The target is a FaeA-like family protein from Enterobacterales.

Target sequence: MENRKNSTQPSQTDQVFNVISKLCTVQEMQMAPPPESWPSTRDVAEQCDFTIYKARYLLLKLTDSGLVMVTPSPVKNSLRWYK

Starting minibinder sequence: SLRERYVELFIKKAKEVKEKYGLSSEFDKKLEEATEGASPITLKSFLLANVIDKHVKDNGVELPEDPDDLPEGAEDIKKLIDKIMDEIEKAISQ

Backbone model:
């Protein structure tokens, strides 16, 4: 519904990428932090104001494109994502 | 190629899902974007998200707090989408 009103805003995929990038910037800069500290799907969904199902789809699409990494299995009861 | 046949079958099934659940015309554009290089897991996630979002909006159900749970009344949606993905896999294996 809101997608029609926001035709001049970044795509939902771009919004998710921007949010995951921002969440990862809070991490230490010397090397990738441990996966336990990576953003969860819920963290991204809340920041984007998307359902967790839409956030998961968009994160998976970014993973298919090589722009985001995902843990192969849940860490702290959730898949974790990193830029 | 097998990938082209997979995407072709997925689009056909996705349009049937659009009609069944009354998804908006914006779904057609989203479907084009979703089929650009997406894996089968991502395509399944695309269908699930769009139908569940519509279901939640239409019925005013609460989203579960646990990301692994489904909203009330969405079990048939998940079953249908699982069946569709299985049918596509079977069709391209023959």

All structures and outcomes here are computed rather than measured, so read each effect on binding as a prediction.

E33V and F46M, when placed in the starting design, shift predicted binding very unfavorably. In the original, binder Glu33 on helix 2 makes a backbone hydrogen bond to target Lys61, and Phe46 on helix 3 rests against target Tyr57. The mutant cannot be placed reliably on the target. Trading an aromatic ring for flexible methionine may weaken the packing, but either substitution could be responsible. The starting design remains the incumbent, the best design so far.

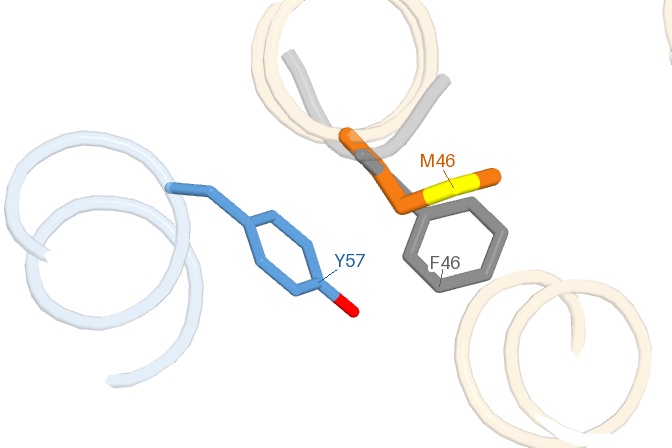
F46M beside target Tyr57, with the old side chain in gray, the new one in orange and the target's residues in blue. In every panel, a dashed line is a polar contact in that particular model; the description keeps to bonds found in a majority of the models.

If we introduce E26H and A49E, we see much looser predicted binding. Binder Glu26 on helix 2 has no steady contact, whereas Ala49 on helix 3 sits against target Tyr53. The mutant has no dependable binding position to inspect, but a carboxylate pressed against an aromatic ring would plausibly lose water without gaining a partner.

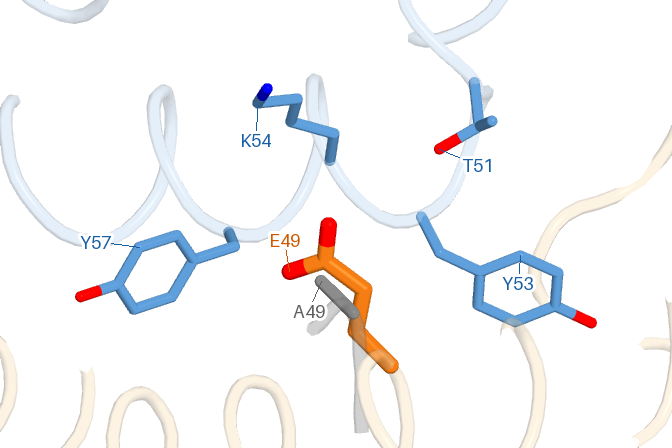
A49E with target Thr51, Tyr53, Lys54 and Tyr57.

The mutant with D66S and P67A behaves as an improved binder in the predictions. In this binder loop, Pro67 lies against target Ile52 and makes a backbone hydrogen bond to target Arg56. Alanine keeps both and adds packing against target Tyr53 and Arg56, perhaps because the loop settles closer without the proline ring. Binder Ser66 brushes target Ile52, Tyr53 and Asn77, where aspartate had no steady contact. The credit cannot be divided, and both substitutions enter the incumbent.

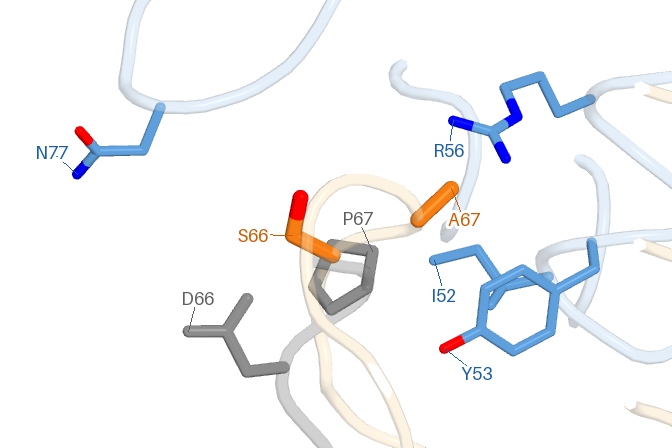
P67A and D66S with target Ile52, Tyr53, Arg56 and Asn77.

With V56M and K83E, the binder is predicted to rank below the incumbent. Binder Val56 on helix 3 has no lasting contact, and methionine only grazes target Thr51. Binder position 83 on helix 4 stays out of the interface with either charge. These contacts do not explain the loss.

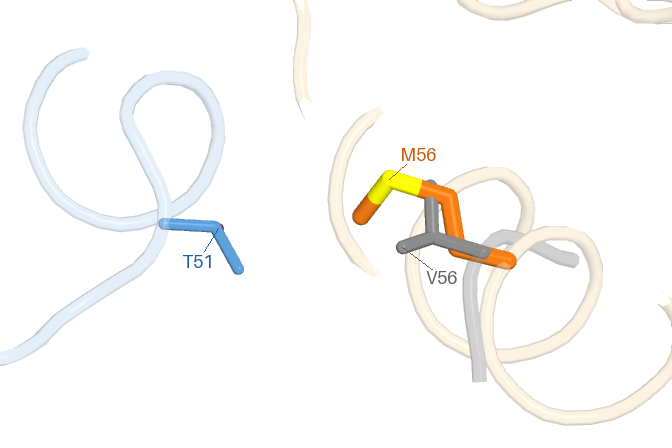
V56M beside target Thr51.

In the mutant with A38Q and D53H, the modeled association is far weaker than in the incumbent. Binder Ala38, in a loop, only skims target Asp64, but Asp53 on helix 3 leans on target Thr51 and hydrogen bonds to it. No convincing complex emerges for the mutant. Histidine may be a poor replacement for that compact hydrogen bond acceptor, though the glutamine could also contribute.

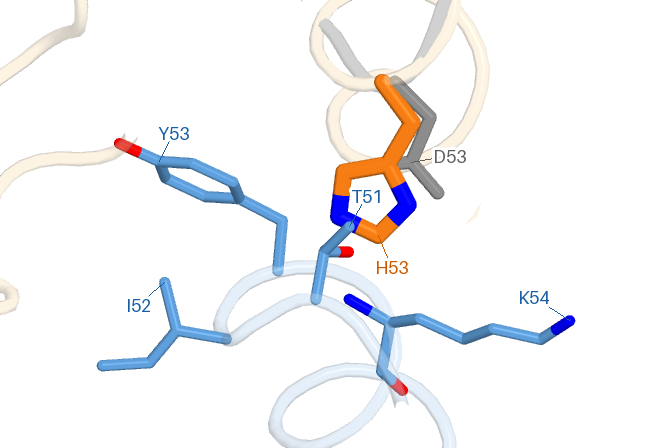
D53H laid onto the earlier design's pose, with target Thr51, Ile52, Tyr53 and Lys54.

A38H and A49D, when placed in the incumbent, shift computed binding sharply for the worse. They replace the binder alanines beside target Asp64 and Tyr53, respectively, and the mutant's placement is again uncertain. Both acids tried at binder position 49 accompany large losses, which suggests that negative charge is unwelcome there, although neither is tested alone.

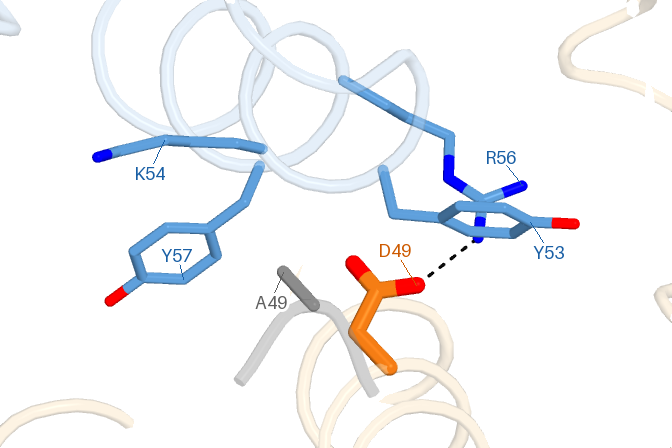
A49D with target Tyr53, Lys54, Arg56 and Tyr57.

If we introduce G37N and A49M, predicted binding holds about steady, and the incumbent stays. Binder Met49 keeps alanine's contact with target Tyr53 and extends to Lys54 and Tyr57, so a larger, flexible side chain can fit. Binder loop residue 37 remains peripheral, brushing target Ser65 as well as Asp64. On helix 2, binder Glu33 trades its backbone hydrogen bond to target Lys61 for a salt bridge, and binder Lys30 no longer sits near the like charge of target Lys54. However, binder Ala34 loses its contact with target Tyr57, so gains and losses may cancel.

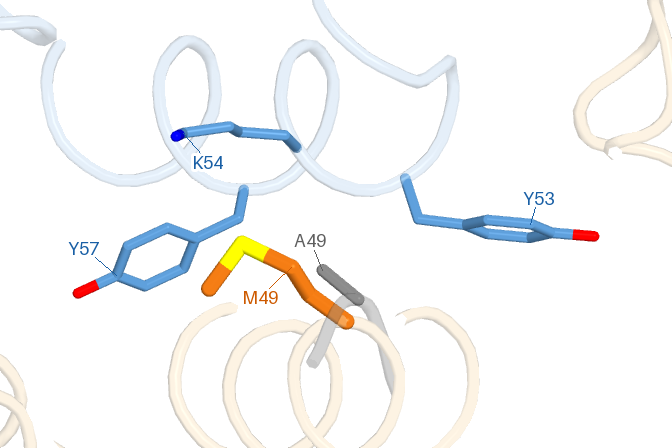
A49M with target Tyr53, Lys54 and Tyr57.

The mutant with I41R, V56M and D69E behaves as a compromised binder in the modeling. Binder Arg41 on helix 3 lies against target Leu60 as isoleucine did, and Met56 makes only glancing contact with target Thr51. Binder loop residue 69 loses its backbone hydrogen bond to target Tyr53. The whole binder shifts, bringing its Leu48 and Leu70 onto that tyrosine while helix 2 gives up contacts with target Lys61 and Tyr57. This rearrangement may account for the loss, but it cannot be traced to one substitution.

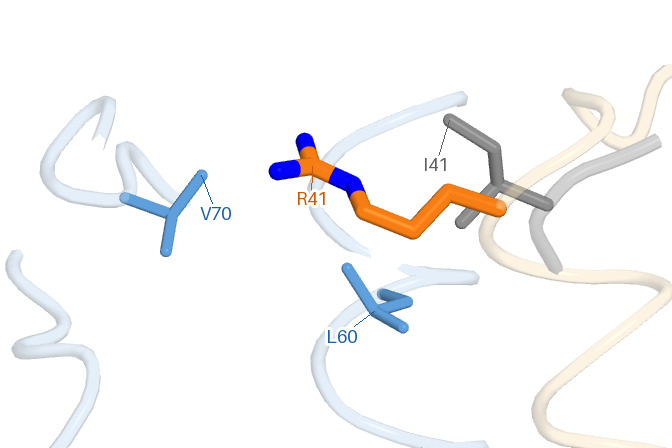
I41R with target Leu60 and Val70.

With A49V, I52V and D53Y, the binder is expected to rank far below the incumbent. All three sit on helix 3, where binder Ala49 and Ile52 meet target Tyr53 and binder Asp53 hydrogen bonds to target Thr51. The mutant finds no well-defined position. Adding a branch, shortening a neighbor and replacing a small acid with a ring may together spoil the fit of this helix face.

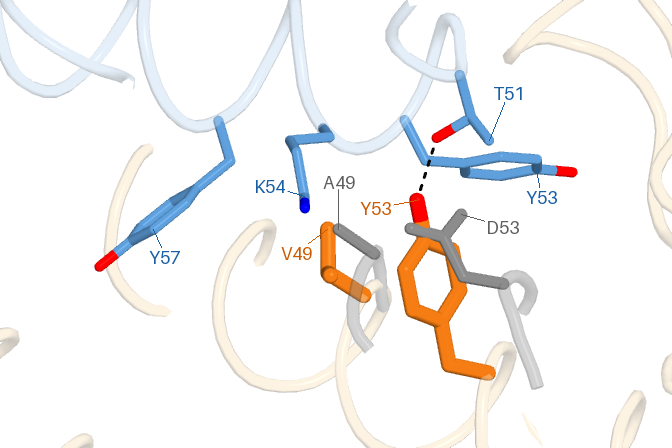
D53Y and A49V with target Thr51, Tyr53, Lys54 and Tyr57.

In the mutant with I41R, L63E and D69E, the predicted hold on the target is stronger than in the incumbent. Binder loop residue Leu63 rested against target Thr51 and Tyr53. Glutamate lies along target Thr51 and Ile52, hydrogen bonds to the backbone of that isoleucine and forms a salt bridge with target Arg42. Binder Arg41 retains the contact with target Leu60, and Glu69 retains the backbone hydrogen bond to target Tyr53. Binder Thr42 and Ser66 also gain hydrogen bonds to the target backbone, at Leu60 and Asn77 respectively.

Because I41R and D69E also appear in a losing mutant, L63E is the likeliest source of the gain, supplying polar interactions that leucine cannot. That mutant includes V56M, however, so the comparison is imperfect. All three substitutions are carried forward.

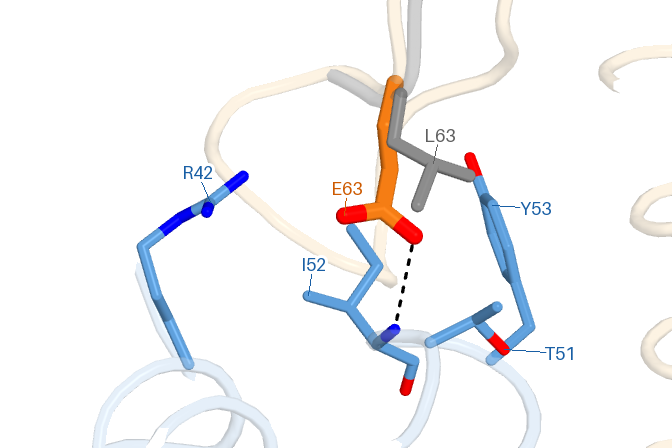
L63E with target Arg42, Thr51, Ile52 and Tyr53.

R41V and D53K, when placed in this new incumbent, move predicted binding in a strongly unfavorable direction. Binder Val41 still meets target Leu60. Binder Lys53, though, gives up aspartate's hydrogen bond and packing with target Thr51 and puts a positive charge near target Lys54. Repulsion on top of a lost bond is a reasonable explanation, and the loop suffers too, with binder Ser66 losing its bond to target Asn77.

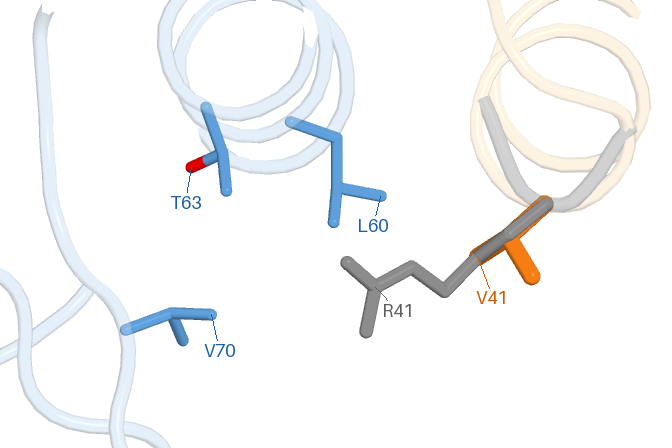
R41V with target Leu60, Thr63 and Val70.

If we introduce D53A and D68A, the models show looser binding. Binder Asp53 hydrogen bonds to target Thr51, and Asp68, in the binder loop, forms a salt bridge with target Arg56. Neither alanine makes a steady contact, and the bond from binder Ser66 to target Asn77 also disappears. Since no bulk is added, missing polar interactions are a likelier cause than crowding.

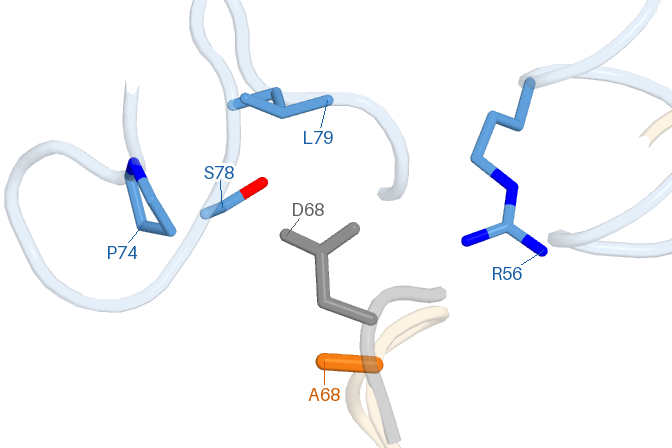
D68A with target Arg56, Pro74, Ser78 and Leu79.

The mutant with A49G and E63D is predicted to behave as a poorer binder. Without alanine's methyl group, binder Gly49 hardly reaches target Tyr53. Binder Asp63 keeps glutamate's charge but loses the salt bridge to target Arg42 and the hydrogen bond to the backbone of target Ile52, leaving only faint contacts. Reach appears to matter as well as charge, although glycine may add its own cost by loosening helix 3.

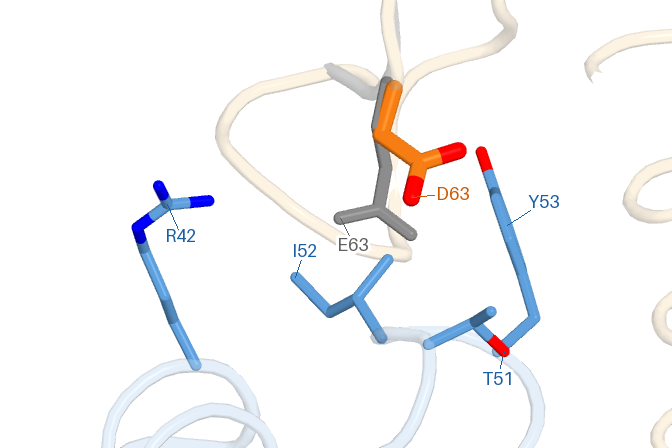
E63D with target Arg42, Thr51, Ile52 and Tyr53.

With R41P and D68G, the binder ranks below the incumbent in computed binding. Binder Pro41 keeps little of arginine's contact with target Leu60, and neighboring Thr42 loses its hydrogen bond to that leucine's backbone. Binder Gly68 has no carboxylate to sustain the salt bridge with target Arg56. Separate parts of the interface lose contacts, and either could explain the result.

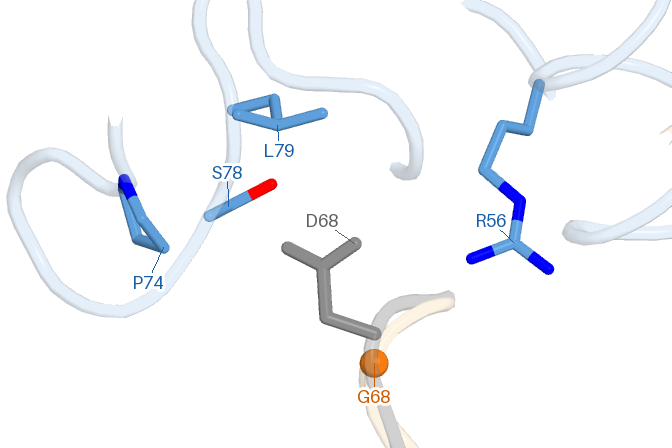
D68G with target Arg56, Pro74, Ser78 and Leu79.

In the mutant with R41P and S66V, the association is predicted to be much weaker than in the incumbent. Proline again thins the contact with target Leu60. Binder Val66 lacks serine's hydroxyl and loses the hydrogen bond to the backbone of target Asn77, while binder Glu63 and Pro64 come away from target Ile52 and Tyr53, respectively. As R41P is shared with the previous mutant, S66V appears costlier than D68G in that background, perhaps because a branched side chain disturbs the loop.

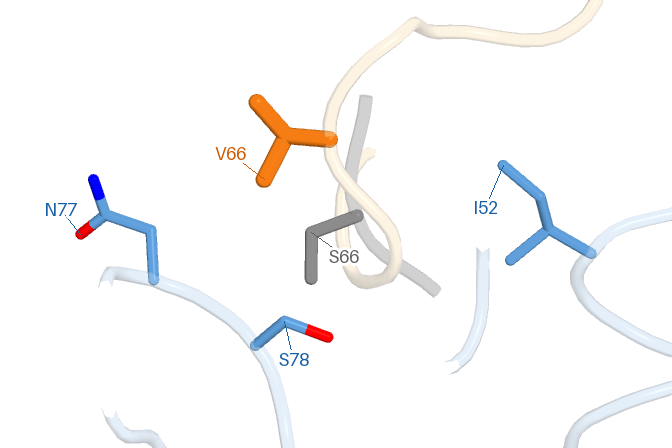
S66V with target Ile52, Asn77 and Ser78.

L48A and L70H, when placed in the incumbent, shift modeled binding unfavorably. Binder Leu48 on helix 3 has no steady target contact, and alanine only skims target Arg56. Binder loop residue 70 grazes target Tyr53 both before and after. The contacts offer little explanation, though the leucines may support the binder's own fold.

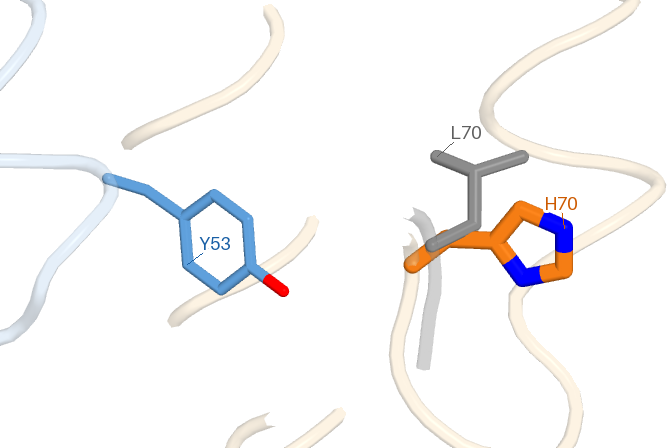
L70H beside target Tyr53.

If we introduce L48A and A67K, the prediction is far looser binding. Binder position 48 makes no lasting contact in either form. Binder Ala67 nestles among target Ile52, Tyr53 and Arg56, with a backbone hydrogen bond to the arginine, whereas lysine keeps only a light touch on the isoleucine. Binder Glu63 and Pro64 also lose packing, and Glu65 loses a salt bridge with target Arg42. Comparison with the previous mutant points to A67K for the deeper loss, plausibly because a long, positive side chain fits poorly into a tight site beside an arginine.

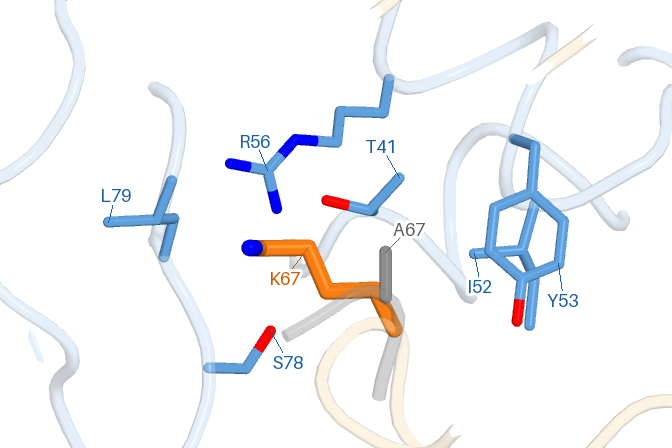
A67K with target Thr41, Ile52, Tyr53, Arg56, Ser78 and Leu79.

The mutant with V56M and D68E behaves as a better binder in the predictions. Binder Met56 now settles against target Thr51 and Tyr53, where valine had no steady contact. Binder Glu68 preserves the salt bridge to target Arg56 and, being longer, also reaches target Pro74. These gains seem to outweigh losing the salt bridge from binder Glu65 to target Arg42 and bringing binder Lys30 near target Lys54. Methionine makes only slight contact in the earlier, losing V56M mutants, so any benefit from it probably depends on its surroundings. Both substitutions join the incumbent.

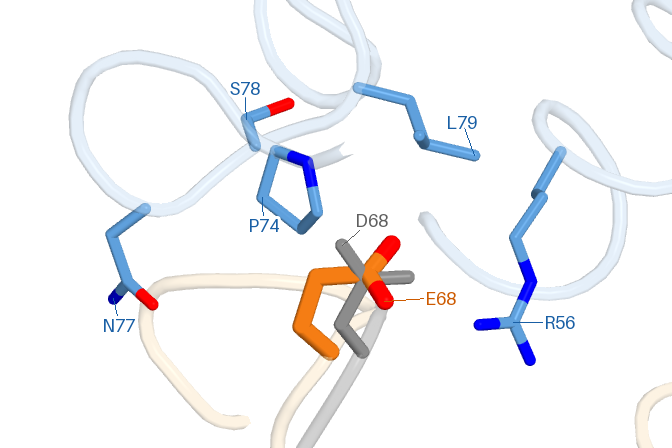
D68E with target Arg56, Pro74, Asn77, Ser78 and Leu79.

With T42H and D53H, the binder is predicted to rank far below the incumbent. On helix 3, binder His42 keeps threonine's contacts with target Tyr57, Leu60, Lys61 and Asp64, and even adds a hydrogen bond to the lysine's backbone, while binder Arg41 gains a salt bridge with target Asp64. Yet binder His53 touches target Thr51 without hydrogen bonding to it. Binder Glu33 and Ser39 also lose their backbone hydrogen bonds, and Ala34 leaves target Tyr57. The bulkier rings may gain local contacts at the expense of the surrounding fit, and neither is kept.

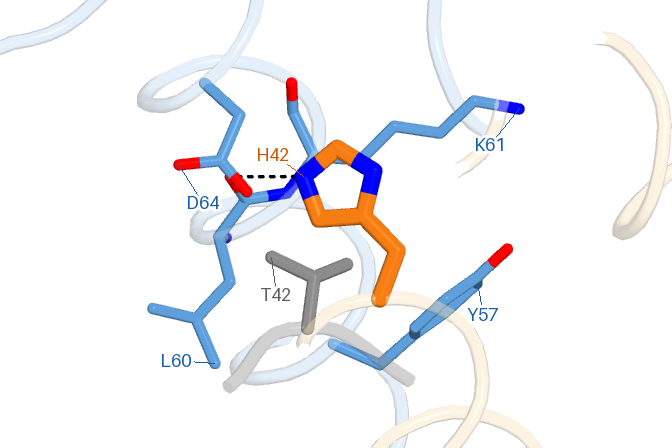
T42H with target Tyr57, Leu60, Lys61 and Asp64.

The best design overall carries I41R, V56M, L63E, D66S, P67A, D68E and D69E. It is predicted to bind far better than the starting design, and its interface is modeled with confidence.

Final sequence: SLRERYVELFIKKAKEVKEKYGLSSEFDKKLEEATEGASPRTLKSFLLANVIDKHMKDNGVEEPESAEELPEGAEDIKKLIDKIMDEIEKAISQ

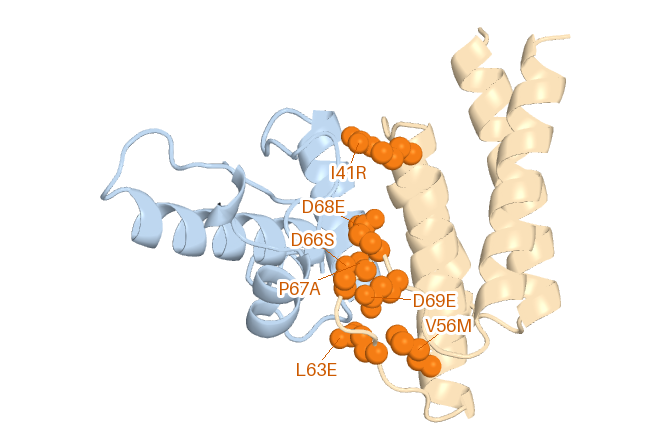
The whole final complex, with the target in pale blue, the binder in pale orange and the side chains that differ from the start as orange spheres.

The predictions favor a binder that covers target Tyr53, Tyr57 and Leu60 with a largely nonpolar helix face. Binder Ala49, Ile52 and Met56, helped by loop residue Pro71, meet target Tyr53, while binder Ala34, Thr42, Ser45 and Phe46 meet target Tyr57. Binder position 49 suits alanine and appears to tolerate methionine, and either isoleucine or arginine at position 41 can cover target Leu60. Compact polar side chains flank this patch, with binder Ser39 and Thr42 hydrogen bonding to target Asp64, and binder Asp53 to target Thr51.

In the binder loop, the predictions favor glutamate at position 63 to reach target Arg42, an acid at 68 to pair with target Arg56, serine at 66 to bond with the backbone of target Asn77, and a small alanine at 67. They disfavor mutants that replace binder Asp53, put an acid, valine or glycine at 49, or bring proline to 41 or histidine to 42. The same holds for shortening Glu63, removing the acid at 68, placing valine at 66 or lysine at 67, and trimming Leu48. Every mutant combines substitutions, so these preferences are inferences, best supported where the same pattern recurs with different partners, as it does at binder Asp53.